Substitutions in a nanobody designed against a DUF386 family protein

The starting design is a nanobody of 125 residues, modelled with all three CDR loops against the strands, loops and a helical segment of a DUF386 family protein. All structures and binding effects here are computed, not measured.

Target sequence: MIASNILNYKKYILNNNFKIGFEYLIKENLEDLPYGKYNVNDNILIIKETYDTLYLGETFWEAHEKFIDIQFILNGEEKIAYSPINILNEIVYNNKNDLKILKGEVKSFVHLKNNDFAIFFPEDAHMSGLNPEETRVAVEKIIIKIKI

Starting design: QVQLVESGGGSVQAGGSLRLSCAASGYIDDIEAMGWFRQAPGKEREGVAALFLIGGAKYYADSVKGRFTVSLDNAKNTVYLQMNSLKPEDTALYYCAASQGTFRGQIREANADYWGQGTQVTVSA

Here is the predicted structure of the unmutated complex.
Amino acid sequence: MIASNILNYKKYILNNNFKIGFEYLIKENLEDLPYGKYNVNDNILIIKETYDTLYLGETFWEAHEKFIDIQFILNGEEKIAYSPINILNEIVYNNKNDLKILKGEVKSFVHLKNNDFAIFFPEDAHMSGLNPEETRVAVEKIIIKIKI
Amino acid sequence: QVQLVESGGGSVQAGGSLRLSCAASGYIDDIEAMGWFRQAPGKEREGVAALFLIGGAKYYADSVKGRFTVSLDNAKNTVYLQMNSLKPEDTALYYCAASQGTFRGQIREANADYWGQGTQVTVSA
């Protein structure tokens, strides 16, 4: 798992698909992009979404087998719980949506603010959208899904 | 390309119950969440309840938590809203909505991709 600010994105261009994904974040007018899903090409899916942050117990651990997640905070802030998947208990894997749902104890968090991002590889479980403090905060997020 | 049809609205006295239904049809393969919004006269439309179709996570507005229950019939592609202990403040036009993303947390209108026509719920004192 990697957590950084968009100003450091060049350090995390692991291949050409990461370059395309990060350059999308830099070059596109994300504020005016409608919410939804956008196929950039066969290997890269962009998701724009918004929500209010959640308390622990209102969401679930998730992981992905076929895609790497780059989660970028466009506006707002949140905590994301992190764990290696091997210490959690897998409940279900939905092949169509490439969504693994897990259960287990929360021990670690990353705090993301405006223009921060995290990268979650298949071995990284995450519980996204958690309250940064004691109360809910509005978040706008871009998720870049990169096919492995 | 997705069509949402609500049913089950009507009039009840305070403390009563109603069950709303929302049947989804058309190009539903990309729908990840379904939910309910409402609009009272002279007010903005607000989120009521939502369900994430994978794993079954459920989300409720604070004003309805403990009184309303959202559920899914996968075989019929139908989402239900069971409304119990109804109050006059619950009087509104209730809309079904569907999203290619999520309605997590405070259920936001901005995430809705498809809307139904609405069904009226009236709760008299």

Numbering is sequential along each chain, not an antibody scheme. In CDR1, Asp29 and Glu32 reach target Lys96 and Lys37. CDR2 covers target Phe60, Asn94, Asn97 and Leu99. In CDR3, Arg104 and Arg108 form salt bridges with target Glu62 and Asp52. Each mutant is built from and compared with the current lead, initially this design.

Mutant 1 combines p.Gly55Ile and p.Ala57Leu in CDR2 with p.Gly101Ile in CDR3. Binder Gly55 grazes target Ile101, Ala57 rests on target Phe60, and Gly101 has no stable partner. Does binding drop?

Prediction: No, it climbs, and this becomes the current lead. Binder Ile55 packs against target Phe60 and Ile101, Leu57 against target Phe60, and the CDR3 isoleucine against target Gly36 and Lys37. Binder Phe103 also gains contacts. Larger nonpolar side chains probably bury more surface, though no single substitution can be credited.

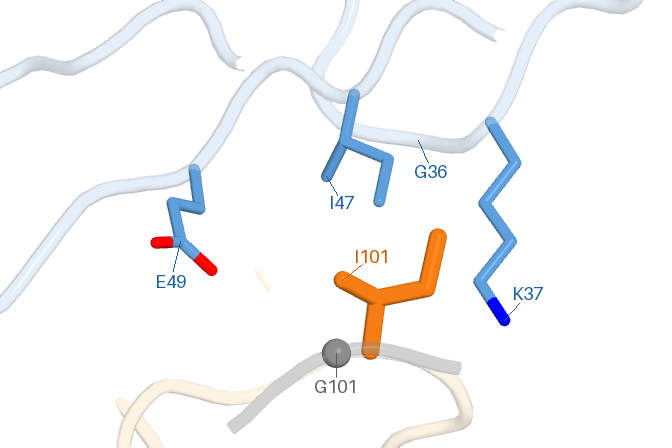
The p.Gly101Ile site by target Gly36 and Lys37, with the old residue gray, the new orange and target residues blue. Only one of the repeated predictions is pictured each time, with dashes for its possible hydrogen bonds; some don't hold up in repeat predictions, and the text doesn't count them.

Mutant 2 carries p.Ile101Met, p.Phe103Ile and p.Gln106Arg in CDR3. Binder Ile101 lies on target Gly36 and Lys37, Phe103 on target Tyr51, Leu54, Ser128 and Gly129, and Gln106 hydrogen-bonds to the backbone of target Asp52. Is binding better or worse?

Prediction: Neither; it looks about equal, and the current lead stays. Met101 touches target Gly36 and Glu49, Ile103 has no lasting contact, and Arg106 meets the like-charged target Arg136. Gains elsewhere, including a salt bridge from binder Glu32 to target Lys37, may offset the losses.

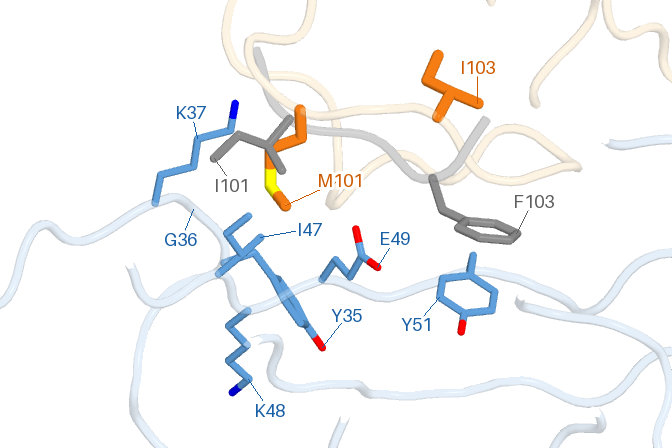
The p.Ile101Met and p.Phe103Ile sites with target Gly36, Lys37, Glu49 and Tyr51.

Mutant 3 is p.Ala110Val, at a CDR3 alanine resting on target Tyr35. What is the effect on binding?

Prediction: Neutral; binding is essentially unaltered, and alanine stays. Valine touches the same tyrosine, so its extra bulk seems to add little.

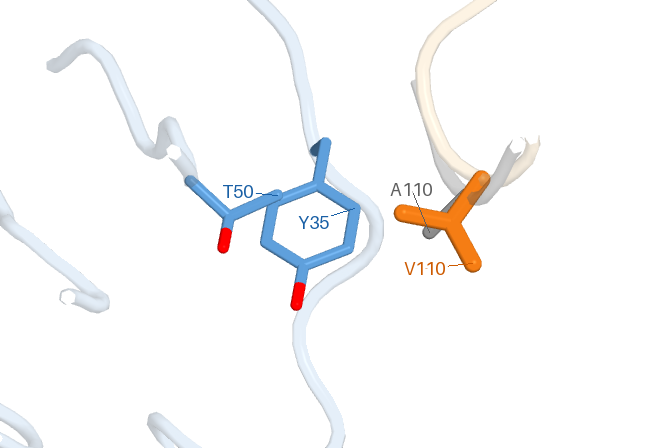
The p.Ala110Val site with target Tyr35 and Thr50.

Mutant 4 combines p.Ile54Thr, p.Gln106Asp and p.Arg108Lys. In CDR2, Ile54 brushes target Asn94, Asn97 and Leu99. Gln106 and Arg108 both engage target Asp52, and the arginine also lies along target Thr50 and Tyr51. Does binding drop?

Prediction: Yes, it drops, and the mutant is set aside. Thr54 hydrogen-bonds to target Asn97 and Lys108 keeps the salt bridge, but Asp106 puts a negative charge beside target Asp52, and binder Phe103 loses contacts. Repulsion is one plausible contributor.

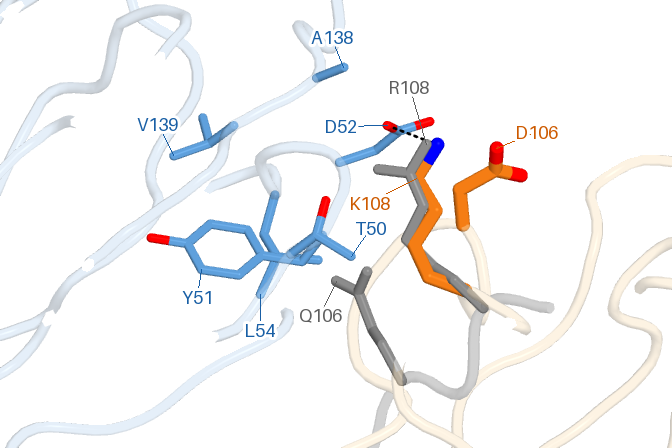
The p.Arg108Lys and p.Gln106Asp sites with target Thr50, Tyr51 and Asp52.

Mutant 5 is p.Gln106Glu alone, replacing the amide that bonds to the backbone of target Asp52. Does this leave binding better or worse?

Prediction: Worse, so glutamine stays. Glu106 only skims target Asp52, and binder Phe103 again loses contacts. Glutamate has nearly the same shape, which suggests that its charge, or its inability to donate a hydrogen bond, suits this acidic neighbour poorly.

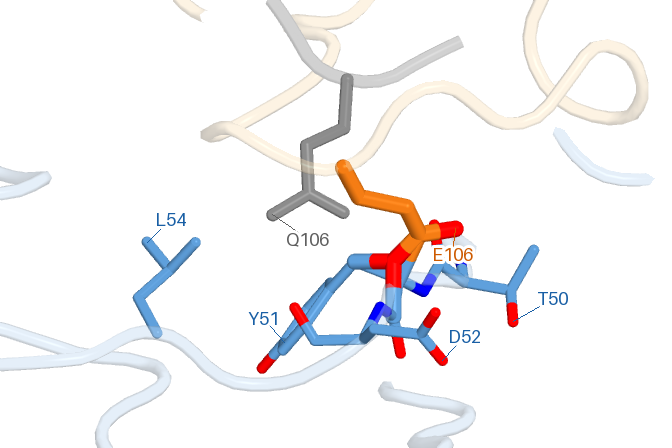
The p.Gln106Glu site with target Tyr51, Asp52 and Leu54.

Mutant 6 is p.Arg108Lys alone. The arginine lies along target Thr50 and Tyr51, hydrogen-bonds to the latter's backbone and pairs with target Asp52. How would you characterise the effect?

Prediction: Favourable; binding improves, and Lys108 enters the current lead. Lysine keeps the packing and salt bridge but gives up the hydrogen bond, so the contacts do not explain the gain.

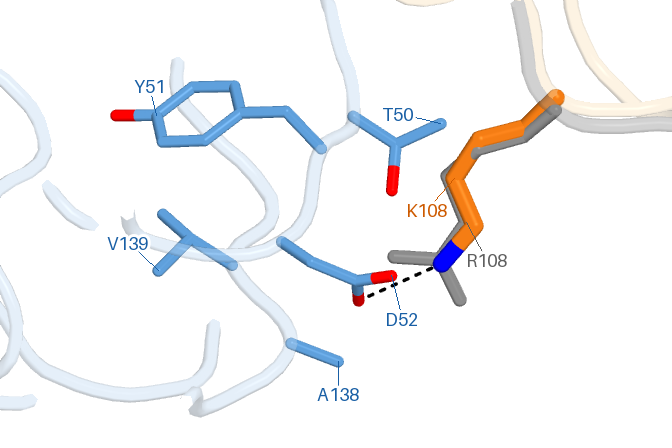
The p.Arg108Lys site with target Thr50, Tyr51 and Asp52.

Mutant 7 carries p.Phe52His, p.Thr102Val and p.Arg104Glu. In CDR2, Phe52 rests on target Phe60. In CDR3, Thr102 grazes target Glu49, while Arg104 contacts target Thr59 and Phe60 and pairs with target Glu62. Does binding drop?

Prediction: Yes, it drops, and none is kept. The pose shifts, with His52 still on target Phe60 and Val102 making only faint contact. Glu104 pairs with target Lys141 but sits near target Glu49. Reversing a charge among the target's glutamates is a likely cost, though it is not tested alone.

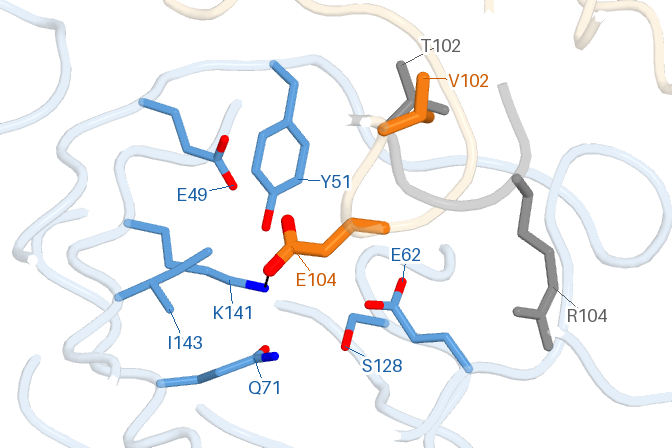
The p.Arg104Glu and p.Thr102Val sites with target Glu49, Glu62 and Lys141, the old binder overlaid on the new pose.

Mutant 8 is p.Ile54Asn, at a CDR2 isoleucine now touching target Asn97. Is binding better or worse?

Prediction: Worse, and the current lead stands. Asn54 makes hydrogen bonds with target Asn94 and Asn97, while binder Phe103 loses packing. The new bonds may not repay the cost of stripping water from a polar side chain.

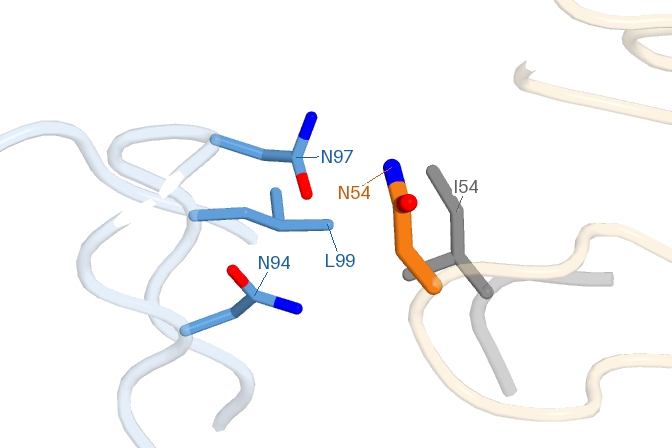
The p.Ile54Asn site with target Asn94, Asn97 and Leu99.

Mutant 9 is p.Ala110Glu, placing a charge where alanine meets target Tyr35. What does this do to binding?

Prediction: The effect is neutral, and the mutant is not adopted. Glutamate lies against the same ring, suggesting a tolerant position.

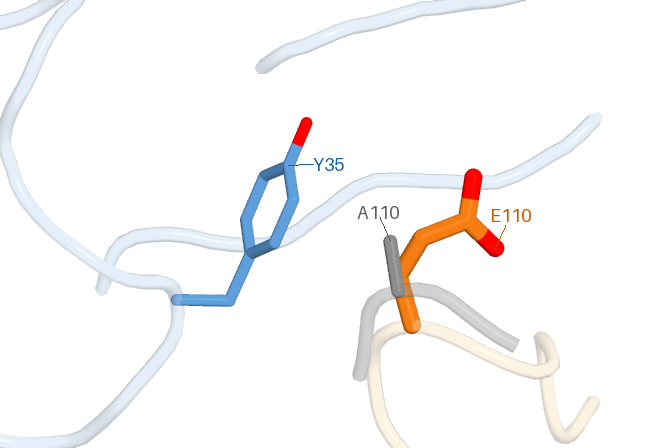
The p.Ala110Glu site with target Tyr35.

Mutant 10 combines p.Glu32Gln, p.Gln106Ile and p.Ala110Glu. Glu32 now scarcely reaches target Lys37, Gln106 bonds to the backbone of target Asp52, and Ala110 touches target Tyr35. Does binding drop?

Prediction: No, it climbs, and all three join the current lead. Gln32 hydrogen-bonds to target Asn97, Ile106 has no stable partner, and Glu110 stays on target Tyr35. Binder Ile54 gains target Leu99, and binder Tyr59 bonds to the backbone of target Glu58. Better seating of CDR2 may be responsible, but the credit cannot be apportioned.

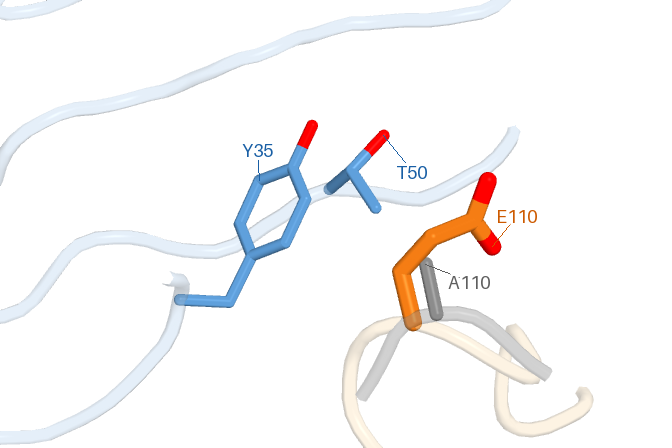
The p.Ala110Glu site with target Tyr35 and Thr50.

Mutant 11 is p.Ile54Leu, where the isoleucine now packs against target Asn94, Asn97 and Leu99. Does the isomer bind better or worse?

Prediction: Better, and it becomes the current lead. The leucine covers target Asn94, Leu99 and Ile101. Binder Ile101 gains target Lys37 and Ile47, and binder Phe103 gains target Phe60. Moving the branch farther from the backbone probably improves the fit to this nonpolar patch.

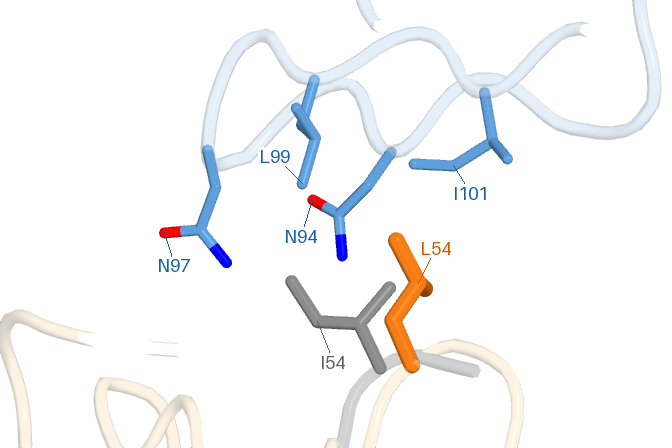
The p.Ile54Leu site with target Asn94, Asn97, Leu99 and Ile101.

Mutant 12 is p.Glu109Pro, at a CDR3 residue with no lasting target contact. How would you characterise the effect?

Prediction: Strongly unfavourable; binding suffers greatly, and glutamate stays. Proline has no partner either, yet binder Leu54, Tyr59 and Ile101 each lose a contact. Its constrained backbone and missing amide hydrogen may distort the loop and unsettle the wider interface.

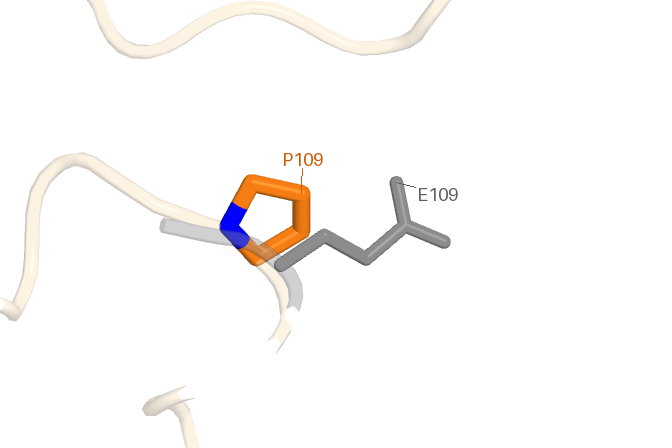
The p.Glu109Pro site, with no target residue near enough to draw.

Mutant 13 carries p.Asp30Ser and p.Ala33Ser in CDR1 with p.Gln100Asn in CDR3. Asp30 brushes target Lys96 and Asn97, Ala33 has no regular partner, and Gln100 makes a backbone hydrogen bond with target Lys37. Does binding drop?

Prediction: No, it holds steady, and the current lead is unchanged. Neither serine engages the target, and Asn100 only grazes target Lys37. The lost contacts appear minor or offset by packing elsewhere.

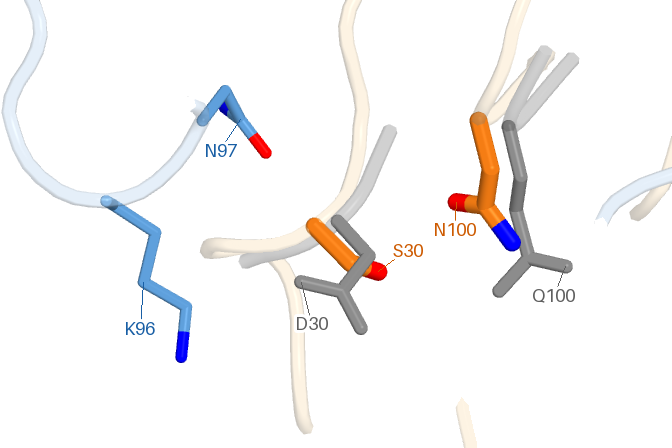
The p.Asp30Ser and p.Gln100Asn sites with target Lys96 and Asn97.

Mutant 14 combines p.Leu54Glu, p.Thr102Arg and p.Asn111Thr. Binder Leu54 covers target Asn94, Leu99 and Ile101, and Thr102 skims target Glu49. In CDR3, Asn111 packs against target Glu49 and Thr50 and bonds to the latter's backbone. Is binding better or worse?

Prediction: Worse, so none is kept. Glu54 hydrogen-bonds to target Asn94 and Asn97, Arg102 pairs with target Glu62, and Thr111 moves to target Tyr35. These contacts apparently fail to replace leucine's nonpolar packing and asparagine's hold on the target backbone.

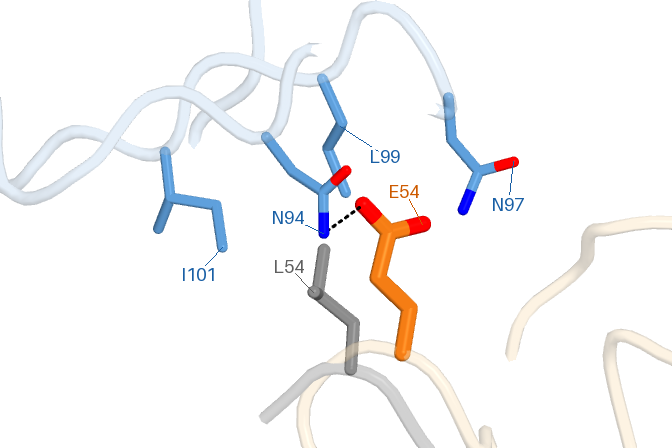
The p.Leu54Glu site with target Asn94, Asn97, Leu99 and Ile101.

Mutant 15 carries p.Tyr27Phe, p.Glu110Arg and p.Asn111Ala. In CDR1, Tyr27 grazes target Lys96. Glu110 touches target Tyr35 and Thr50, and Asn111 bonds to that threonine's backbone. What is the effect on binding?

Prediction: Unfavourable; binding suffers, and the current lead stands. Phe27 has no stable contact, Arg110 keeps only target Tyr35, and Ala111 hardly reaches target Thr50. Losing Asn111 is a reasonable suspect, as in mutant 14, but neither mutant isolates it.

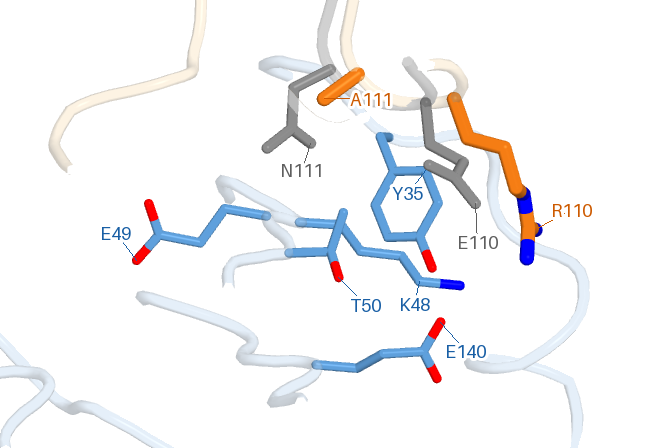
The p.Asn111Ala and p.Glu110Arg sites with target Tyr35, Glu49 and Thr50.

Mutant 16 combines p.Gln32Leu, p.Gln100Gly and p.Ile101Gly. Gln32 now brushes target Asn97, Gln100 bonds with target Lys37, and binder Ile101 covers target Gly36, Lys37, Ile47 and Glu49. Does binding drop?

Prediction: Yes, it drops sharply, and the mutant is discarded. Leu32 packs against target Asn97, but both glycines make only glancing contact. Removing the isoleucine probably uncovers its patch, and adjacent glycines may loosen CDR3.

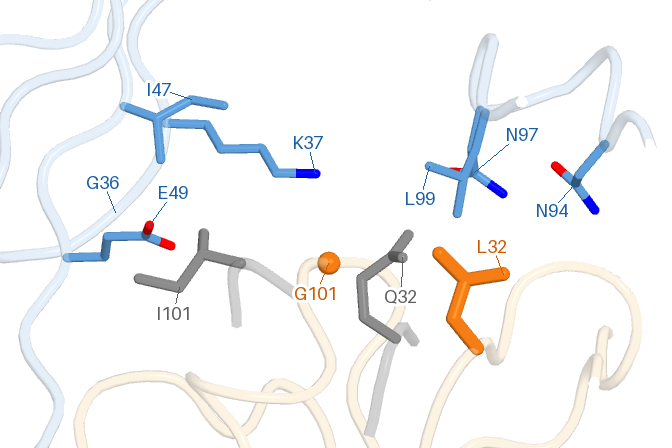
The p.Ile101Gly and p.Gln32Leu sites with target Gly36, Lys37, Ile47, Glu49 and Asn97.

The best design overall is mutant 11, predicted to bind far better than the start, with a confidently modelled interface. It carries p.Glu32Gln, p.Ile54Leu, p.Gly55Ile, p.Ala57Leu, p.Gly101Ile, p.Gln106Ile, p.Arg108Lys and p.Ala110Glu.

Final design: QVQLVESGGGSVQAGGSLRLSCAASGYIDDIQAMGWFRQAPGKEREGVAALFLLIGLKYYADSVKGRFTVSLDNAKNTVYLQMNSLKPEDTALYYCAASQITFRGIIKEENADYWGQGTQVTVSA

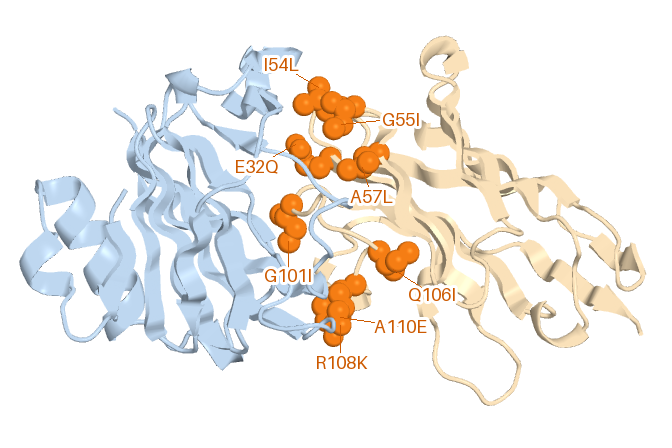
The final complex, with the target pale blue, the binder pale orange and side chains that differ from the start as orange spheres.

The predictions favour nonpolar cover over target Phe60, Leu99 and Ile101, supplied by binder Phe52, Leu54, Ile55, Leu57 and Phe103. The clearest evidence is at binder position 54, where leucine outperforms isoleucine and asparagine falls short of it. In CDR3, they favour lysine over arginine at 108, opposite target Asp52. Combined substitutions also suggest a bulky nonpolar side chain at 101, arginine at 104 by target Glu49 and Glu62, and asparagine at 111 on the backbone of target Thr50. Binder position 110 is tolerant.

The predictions argue against an acid at binder position 106, proline at 109 and, less directly, paired glycines at 100 and 101. Against this target, they favour keeping nonpolar packing over trading it for extra hydrogen bonds.